Client: The target is the autoproteolytic subunit of the bacterial translesion, error-prone DNA polymerase V. The binder is a nanobody, numbered sequentially along the chain rather than by an antibody scheme.

Target sequence: MYSESIQDIYQPHHKNALSSENQHPVSSGFPSPADNYTEQTLDLNQQLIRHPSSSFLMRVQGDSMDNAGIHDGDLLVVDRAIQPEPGKVVIAAINGDLTVKRLTLYQGQFWLTPENPRYRPVPLNEFNDSFVWGVVVHVIHSL

Starting nanobody: QVQLQESGGGLVQPGGSLRLSCAASGTPSTGYSMGWYRQAPGKERELVASIYRDGSTYYAESVEGRFTISRDNVKNTLYLQMNSLKPEDTAMYYCRDYRYLSWGQGTQVTVSS

Folding the sequences together gives this model.
Amino acid sequence: MYSESIQDIYQPHHKNALSSENQHPVSSGFPSPADNYTEQTLDLNQQLIRHPSSSFLMRVQGDSMDNAGIHDGDLLVVDRAIQPEPGKVVIAAINGDLTVKRLTLYQGQFWLTPENPRYRPVPLNEFNDSFVWGVVVHVIHSL
Amino acid sequence: QVQLQESGGGLVQPGGSLRLSCAASGTPSTGYSMGWYRQAPGKERELVASIYRDGSTYYAESVEGRFTISRDNVKNTLYLQMNSLKPEDTAMYYCRDYRYLSWGQGTQVTVSS
């Protein structure tokens, strides 16, 4: 039985978005990449999670999006606050099951399109009980 | 195939309240996810609130605690109760269904002293 689905759903760790009171403007104009590189830190949650209360992490099961660089076991960052538009990768519900697909528009009909020729597109309609759940903004692929 | 019509916008003073409605017709999407968006002049359209199939809700941080999304599945109508309105809430408000991804025509909300 071959199934495309979302295996696990997580919420990201909650960020404290206040407490910039003592931070001051960036210093101007010194191109010293080595010094900046060694002194700067990068908070991955801050880089990847724009809307913490609407963001979710989801584990992919299956290969329907292989040609989009989304593989079995990947972790997706999903944001329900981002507007679905054609061309975006979305999490969609199809008959109660969550899956990852590309949102496409063809002749006035929105489709949930796989990025793998082994699979067929599914239209967004009541007959498939299909609707958009959220927009995928990042893929995290472990080697 | 759903048609959406918003209503209930208007001019209101800061601190006031409005209730927006979005009537759905055509092939109704009863019990499905829907949302309210807004677009202020010169800005991108942004999500304000969503209500999902299981009844759970999402609110943008800028409106949480002041706005309440709800729906009446018998009337196929989505609502947005907006309390404690601020000038920053001034925008054209749109509803959207998440199955057909249809937009309504919008209803203007203006909050001005």

How does the starting design sit on the target?

Consultant: CDR3 does much of the work. Tyr98 pairs backbone to backbone with the target's Val132, and Leu101 sits among the target's Leu103, Phe110, Leu124 and Val132. Arg96 hydrogen-bonds to the backbone of the target's Pro84, and Tyr100 rests on its Asn125. In CDR2, Arg53 forms a salt bridge with the target's Asp129, while Tyr52 and Tyr58 lie over its 80s loop and its Ser53 and Ser54. CDR1 adds Thr27 against Glu126 and Ser33 against Phe131, and the framework residues Tyr37, Leu47 and Trp103 touch Ala81 and Gln83. No measured affinities support anything said here: the structures and the binding outcomes alike are computed predictions.

Client: Start with Arg99 in the binder's CDR3. It forms a salt bridge with the target's Asp129, hydrogen-bonds to the backbone of Asn125 and Ser130, and lies against Asn125, Glu126 and Asp129. Rate p.Arg99Leu as positive, negative or null for predicted affinity.

Consultant: Negative, most likely. The variant is predicted to bind far worse, so the starting design remains the running best. The model cannot place Leu99 reliably, so there are no new contacts to read. Leucine carries no charge and cannot keep the salt bridge with Asp129, which may be part of the cost.

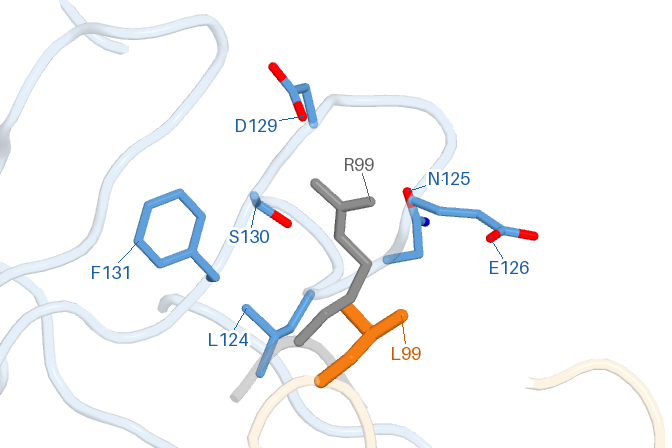
Close-up of p.Arg99Leu, with the old side chain in gray, the new one in orange and target residues including Asn125, Glu126 and Asp129 in blue. In every panel, a dashed line is a polar contact in that particular model; the text counts only contacts that most of the models share.

Client: Next is Tyr52 in CDR2, whose ring lies against the target's Arg80. Compare the p.Tyr52Lys variant with the running best: which is predicted to bind the target more tightly?

Consultant: The running best does, by a wide margin in the predictions, and it stays in place. Lys52 has no dependable position in the model. A likely reason is charge: lysine replaces an aromatic ring with a positive group near Arg80, which is itself positive.

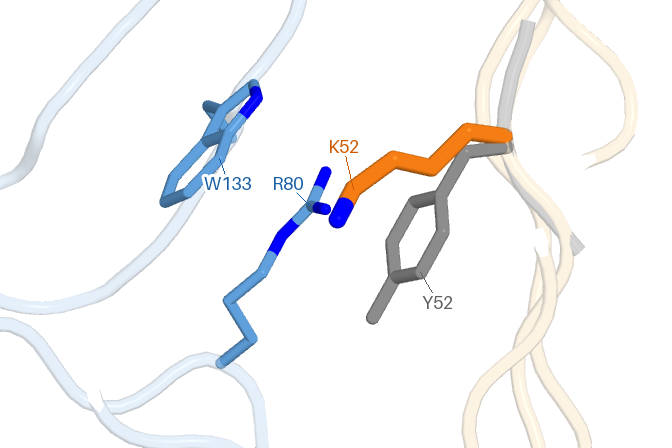
Close-up of p.Tyr52Lys, with the variant laid onto the earlier design's pose and the target's Arg80 and Trp133 drawn.

Client: Tyr58, also in CDR2, touches the target's Ser53, Ser54 and Ala81. Can p.Tyr58Glu be regarded as beneficial for predicted engagement of the target?

Consultant: No, it looks inconsequential: the variant is predicted to bind about as well as the running best, which is kept. The contacts do change. Glu58 forms a salt bridge with the target's Arg80, and the whole binder shifts. Tyr37 now hydrogen-bonds to the backbone of Arg80, Glu44 meets His51, and Glu46 hydrogen-bonds to Ser53. In exchange, Leu47 leaves Ala81, Tyr52 leaves Arg80 and Arg53 leaves Phe131. The gains and losses probably offset each other.

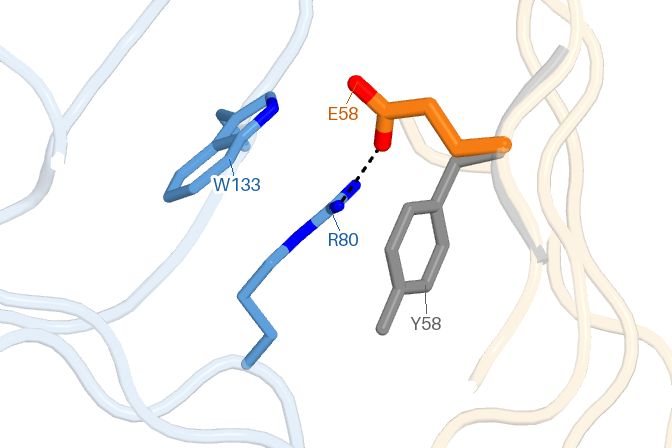
Close-up of p.Tyr58Glu, with the old binder laid onto the new pose and the target's Arg80 and Trp133 drawn.

Client: Back to Tyr52, still resting on the target's Arg80 in the running best. So if I introduce p.Tyr52Arg, does predicted binding go down?

Consultant: Yes, it drops, and the predicted loss is large. The running best is unchanged. Arg52 gets no trustworthy placement, as with lysine. The same inference fits: a second positive charge is a poor neighbor for Arg80.

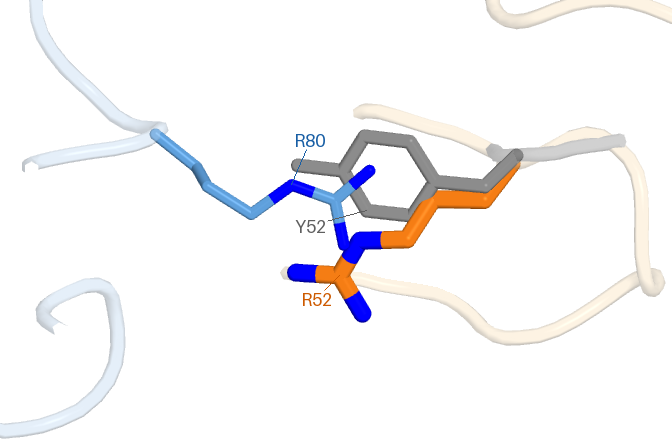
Close-up of p.Tyr52Arg, with the target's Arg80 drawn.

Client: Ser50 opens CDR2 and has no steady contact with the target. Rate p.Ser50Asp as positive, negative or null for predicted affinity.

Consultant: Positive, most likely, and by a large margin in the predictions. This variant becomes the running best. Asp50 forms a salt bridge with the target's Arg80, and the binder shifts much as it does with Glu58. Tyr37 hydrogen-bonds to the backbone of Arg80 and lies against it, and Glu44 reaches His51. Leu47 loses Ala81, Tyr52 loses Arg80 and Arg53 loses Phe131. The likely advantage over p.Tyr58Glu is that the acid replaces a small residue that was touching nothing, so no tyrosine is given up for the new charge pair.

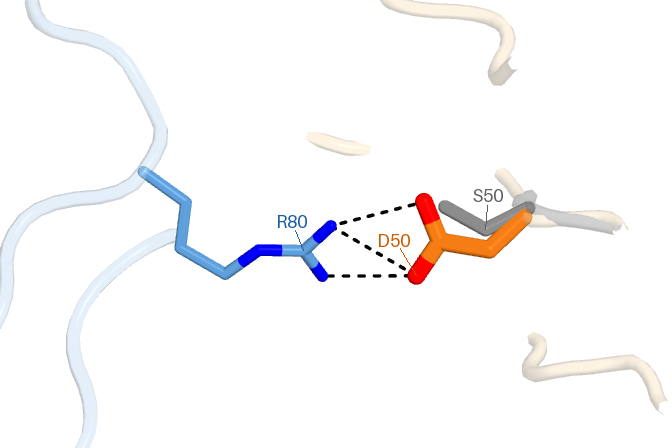
Close-up of p.Ser50Asp, with the old binder laid onto the new pose and the target's Arg80 drawn.

Client: With Asp50 in place, Ser33 in CDR1 rests on the target's Phe131. Compare the p.Ser33Trp variant with the running best: which is predicted to bind more tightly?

Consultant: The running best does, and the predicted gap is large, so the variant is dropped. Trp33 touches more of the target, namely Ala93, Phe131 and Trp133. Tyr32 and Arg99 also come to lie on Phe131, and Tyr98 hydrogen-bonds to Arg80. But Tyr52 loses both its contact with Phe131 and its hydrogen bond to Trp133, and Arg96 loses its hydrogen bond to the backbone of Ile82. The bulky tryptophan probably crowds out contacts that were worth more.

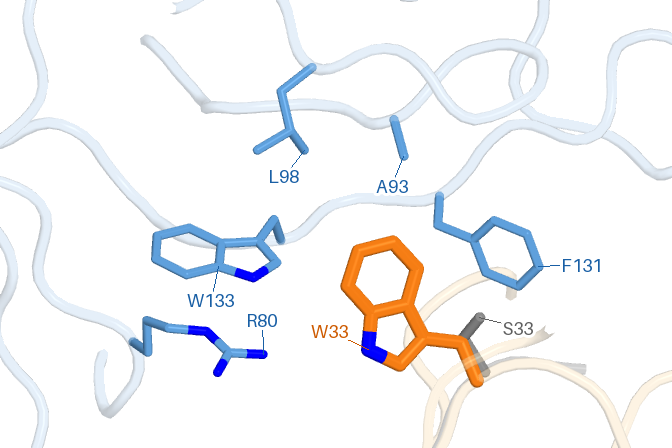
Close-up of p.Ser33Trp, with the target's Arg80, Ala93, Leu98, Phe131 and Trp133 drawn.

Client: Leu101, near the end of CDR3, now sits against the target's Pro84, Phe110 and Val132, and its backbone hydrogen-bonds to Gln83. Can p.Leu101Tyr be regarded as beneficial for predicted engagement of the target?

Consultant: No, it is detrimental in the predictions, and heavily so. The running best stands. The model gives no settled position for Tyr101. Tyrosine is larger than leucine and adds a polar hydroxyl, which probably suits this mostly nonpolar patch less well.

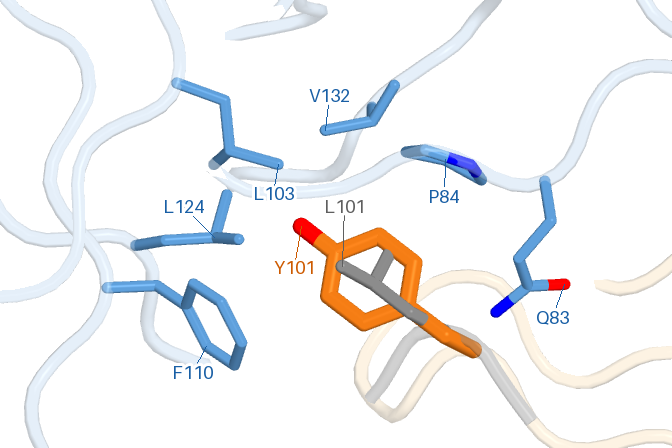
Close-up of p.Leu101Tyr, with target residues including Gln83, Pro84, Phe110 and Val132 drawn.

Client: In the running best, Arg99 keeps its salt bridge with the target's Asp129, its hydrogen bonds to the backbone of Asn125 and Ser130, and its contact with Asn125 and Glu126. So if I introduce p.Arg99Gly, does predicted binding go down?

Consultant: Yes, it drops, again by a large predicted amount, and the running best holds. Gly99 only grazes Leu124, Ser130 and Phe131. Tyr32 picks up Glu126, but Leu47 loses Phe56, Arg96 loses a hydrogen bond to Gln83, and Tyr98 loses its backbone pairing with Val132. Glycine has no side chain with which to replace any of arginine's contacts, and that is probably a good part of the cost.

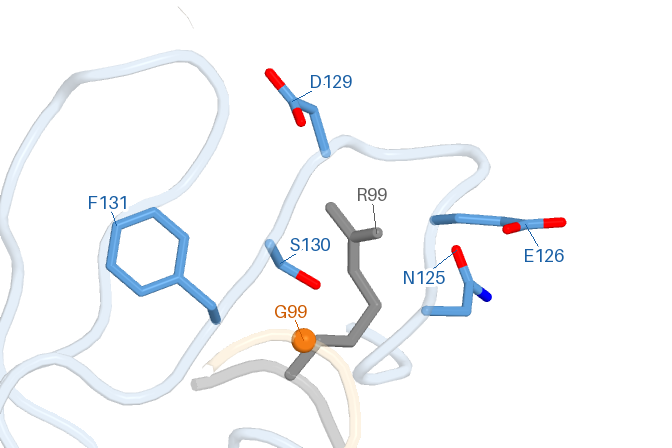
Close-up of p.Arg99Gly, with the target's Asn125, Glu126, Asp129, Ser130 and Phe131 drawn.

Client: Tyr98, in the middle of CDR3, lies against the target's Phe131 and pairs backbone to backbone with Val132. Rate p.Tyr98Leu as positive, negative or null for predicted affinity.

Consultant: Negative, most likely, with a large predicted loss. The variant is not carried forward. Leu98 keeps both contacts, with Phe131 and with the backbone of Val132. The visible changes are at its neighbors: Arg96 loses its hydrogen bonds to the backbone of Arg80 and Ile82 while gaining contact with Pro84, and Leu47 comes away from Phe56. The loss of the aromatic ring beside Phe131 probably matters too, though the contacts don't prove it.

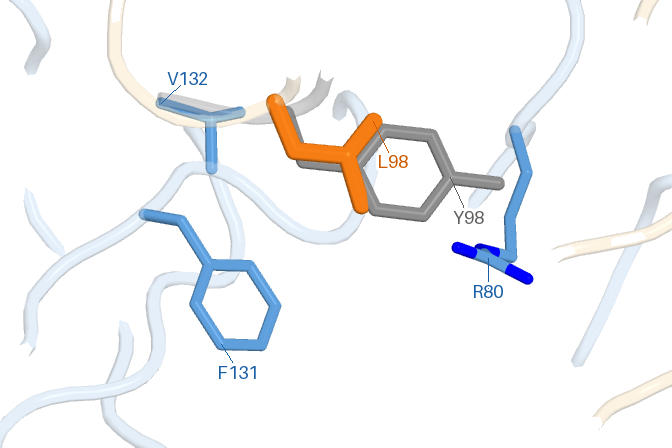
Close-up of p.Tyr98Leu, with the target's Arg80, Phe131 and Val132 drawn.

Client: Leu101 again, with the same contacts: Pro84, Phe110 and Val132 for the side chain, Gln83 for the backbone. Compare the p.Leu101Ala variant with the running best: which is predicted to bind more tightly?

Consultant: The running best does, by a large predicted margin, and it remains the reference. Ala101 cannot be placed with any certainty. Alanine is also nonpolar, so the likely problem is size: it is too small to cover what leucine covers.

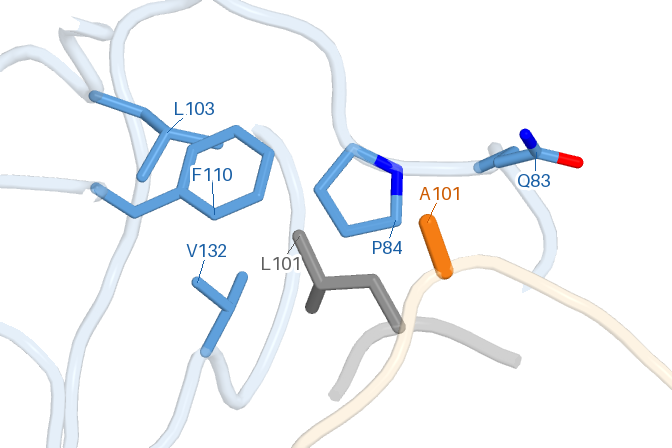
Close-up of p.Leu101Ala, with target residues including Gln83, Pro84, Phe110 and Val132 drawn.

Client: Now three substitutions together in CDR1: p.Pro28Ile + p.Tyr32Arg + p.Ser33Asn. Pro28 touches the target's Glu126, Tyr32 has no steady contact, and Ser33 rests on Phe131. Can the set be regarded as beneficial for predicted engagement of the target?

Consultant: Yes, it is beneficial in the predictions, by a plain margin, and the triple variant becomes the running best. The contacts don't show why. Asn33 still rests on Phe131, Ile28 makes only slight contact with Glu126, Arg32 reaches nothing steadily, and Arg96 loses its hydrogen bond to Gln83. Since the three arrive together, none can be credited alone.

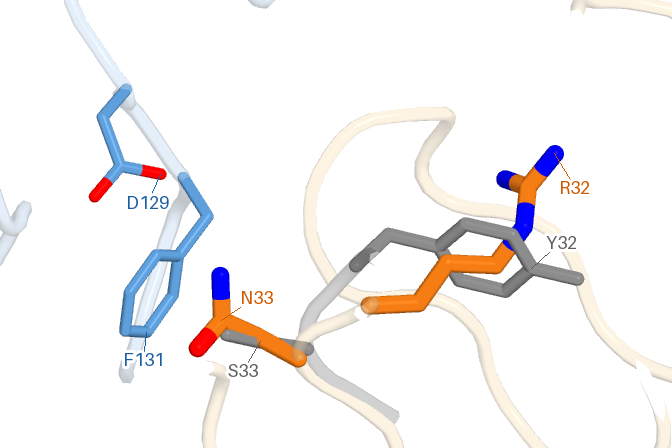
Close-up of p.Tyr32Arg and p.Ser33Asn from the triple variant, with the target's Asp129 and Phe131 drawn.

Client: In this running best, Tyr52 lies against the target's Phe131 and Trp133 and hydrogen-bonds to Trp133. So if I introduce p.Tyr52Leu, does predicted binding go down?

Consultant: Yes, it drops, plainly though less steeply than with lysine or arginine in the earlier background. The running best is kept. Leu52 still touches Phe131 but loses Trp133 altogether, and Leu47 comes away from Ser54 and Phe56. Leucine is nonpolar, so it can sit beside Phe131, but it has neither the ring nor the hydroxyl of tyrosine, which likely explains the loss.

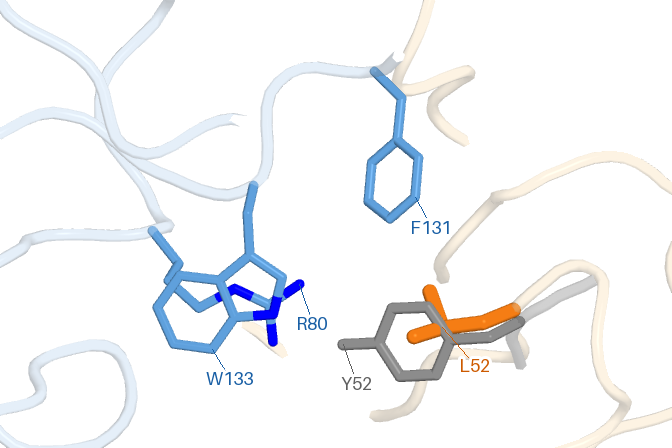
Close-up of p.Tyr52Leu, with the target's Arg80, Phe131 and Trp133 drawn.

Client: Another set of three: p.Asn33Leu + p.Arg53Phe + p.Tyr98Ile. Asn33 rests on the target's Phe131, Arg53 contacts Asp129 and forms a salt bridge with it, and Tyr98 lies on Phe131 and pairs with the backbone of Val132. Rate the set as positive, negative or null for predicted affinity.

Consultant: Negative, most likely, and strongly so in the predictions. The running best is retained. None of the three new side chains has a reliable position. Phenylalanine has no charge to offer Asp129, so that salt bridge cannot survive, but this variant alone cannot divide the blame among the three.

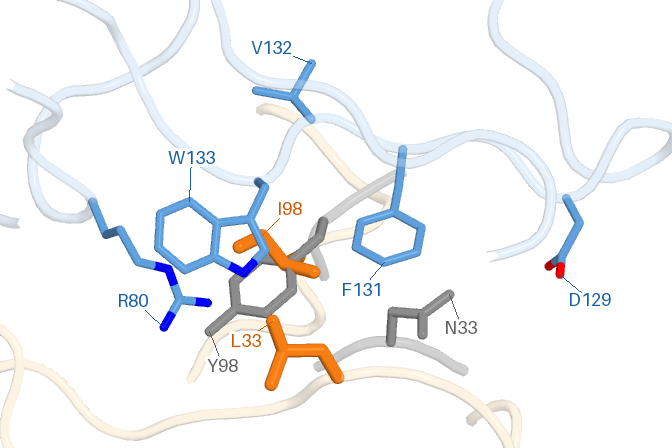
Close-up of p.Asn33Leu and p.Tyr98Ile from the triple variant, with target residues including Asp129, Phe131 and Val132 drawn.

Client: Tyr52 once more, with Phe131 and Trp133 beneath it and its hydrogen bond to Trp133. Compare the p.Tyr52Glu variant with the running best: which is predicted to bind more tightly?

Consultant: The running best does, with a large predicted gap, so nothing changes hands. Glu52 makes only marginal contact with Phe131 and Trp133, and Leu47 loses Phe56. A charged side chain is probably a poor partner for two aromatic residues.

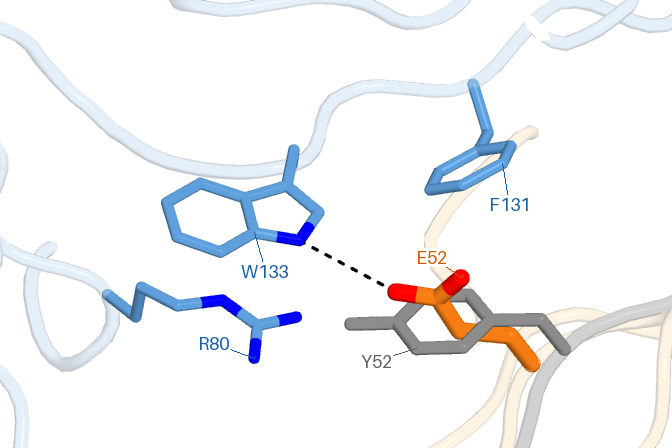
Close-up of p.Tyr52Glu, with the target's Arg80, Phe131 and Trp133 drawn.

Client: Take p.Tyr98Ile alone, then. Tyr98 still rests on the target's Phe131 and pairs with the backbone of Val132. Can this substitution be regarded as beneficial for predicted engagement?

Consultant: No, it is detrimental, with a large predicted loss, and the running best stays. Ile98 has no clear position in the model. Isoleucine is nonpolar but lacks the aromatic ring, the same shortfall as leucine here. This one substitution is enough for a large predicted loss, so it could account for much of the triple variant's result; p.Asn33Leu and p.Arg53Phe remain unjudged.

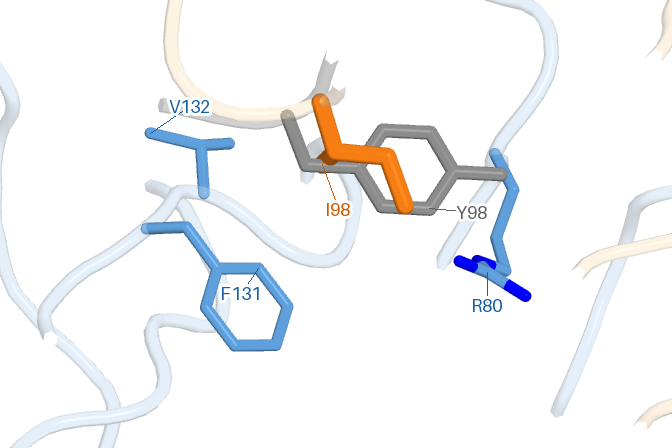
Close-up of p.Tyr98Ile, with the target's Arg80, Phe131 and Val132 drawn.

Client: The same position with a longer, more flexible side chain: Tyr98, on Phe131 and paired with Val132. So if I introduce p.Tyr98Met, does predicted binding go down?

Consultant: Yes, it drops, plainly, but less than with leucine or isoleucine. The variant is set aside. Met98 keeps both the contact with Phe131 and the backbone pairing with Val132, and the one listed loss is Arg96's hydrogen bond to the backbone of Arg80. Methionine also lacks the ring, which likely contributes.

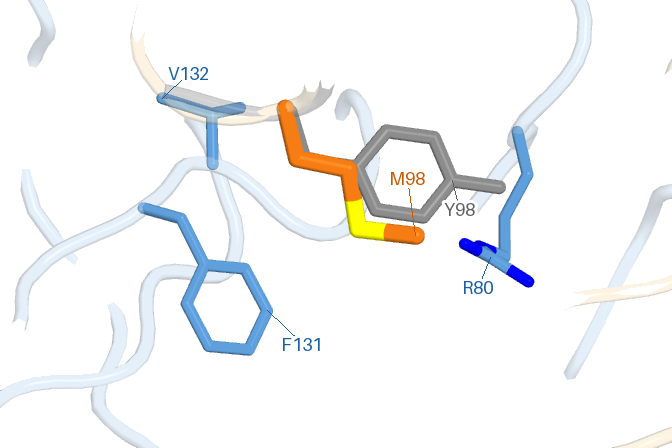
Close-up of p.Tyr98Met, with the target's Arg80, Phe131 and Val132 drawn.

Client: Ile28 in CDR1 makes only slight contact with the target's Glu126. Rate p.Ile28Thr as positive, negative or null for predicted affinity.

Consultant: Null, most likely: the two are predicted to bind about equally, and the running best keeps Ile28. Thr28 has no steady contact, while the neighboring Ser29 gains a hydrogen bond to Glu126. Ile28 was contributing little contact, so there was probably little to lose.

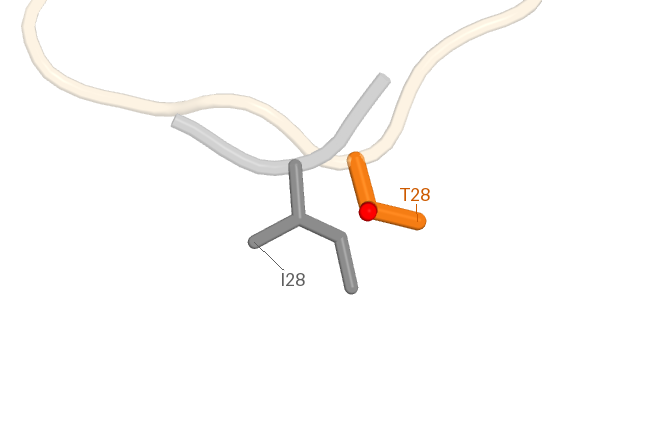
Close-up of p.Ile28Thr, where no target residue is close enough to be drawn.

Client: Now p.Arg99Leu again, this time on the current running best. Arg99 still has its salt bridge with the target's Asp129, its hydrogen bonds to the backbone of Asn125 and Ser130, and its contact with Asn125 and Glu126. Compare the variant with the running best: which is predicted to bind more tightly?

Consultant: The p.Arg99Leu variant, by a plain predicted margin, and it becomes the running best. Leu99 now has a definite place against Leu124, Asn125 and Glu126, and Tyr100 gains a hydrogen bond to Glu126. The salt bridge with Asp129 and the backbone hydrogen bonds are gone. The same substitution is predicted to be far worse in the starting design, so the background evidently matters. The binder has since shifted and gained Asp50 and the CDR1 changes, but the contacts don't show which of these makes leucine acceptable.

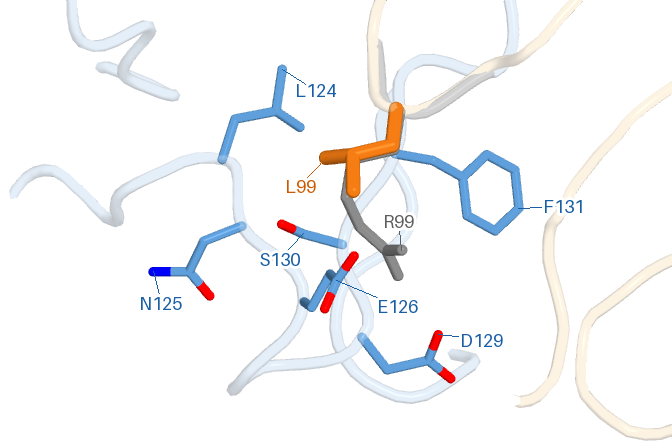
Close-up of p.Arg99Leu in the later background, with target residues including Leu124, Asn125, Glu126 and Asp129 drawn.

Client: Which design is the overall best, and how does it differ from the start?

Consultant: It is this last variant, predicted to bind far better than the starting design. It carries p.Pro28Ile + p.Tyr32Arg + p.Ser33Asn + p.Ser50Asp + p.Arg99Leu.

Final nanobody: QVQLQESGGGLVQPGGSLRLSCAASGTISTGRNMGWYRQAPGKERELVADIYRDGSTYYAESVEGRFTISRDNVKNTLYLQMNSLKPEDTAMYYCRDYLYLSWGQGTQVTVSS

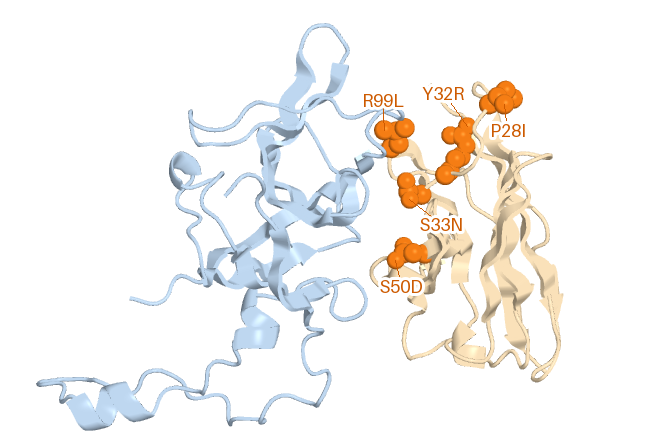
The whole final complex, with the target in pale blue, the binder in pale orange and the side chains that differ from the start as orange spheres.

Client: What does this target want from a binder?

Consultant: The predictions favor an acid at position 50, facing the target's Arg80. Placement matters as much as charge, since an acid at 58 also pairs with Arg80 and brings no predicted gain.

They favor tyrosine at 52 and 98, beside the target's aromatic Phe131, with Trp133 also within reach of Tyr52. At 52, lysine, arginine and glutamate are all predicted to be far worse and leucine worse. At 98, leucine and isoleucine are far worse and methionine worse, even where the listed contacts survive.

Position 101 calls for a mid-sized nonpolar side chain against Pro84, Phe110 and Val132. Leucine suits it, while alanine and tyrosine are both predicted to cost a great deal.

At 33, avoid tryptophan. Asparagine is compatible with the best design, but it arrives with two other substitutions, so its own share is unknown. Position 28 looks tolerant, at least between isoleucine and threonine.

Position 99 depends on the rest of the design. Leucine is predicted to hurt in the starting design and help in the later one, while glycine is far worse in the one background where it is tried. A substitution there is worth judging again whenever the surroundings change.

Finally, Arg53 with Asp129, Arg96 with the backbone of Arg80 and Ile82, and Glu44 with Arg50 and His51 all hold contacts in the final model. None of these three is tested alone, so keeping them is a cautious choice rather than a demonstrated need.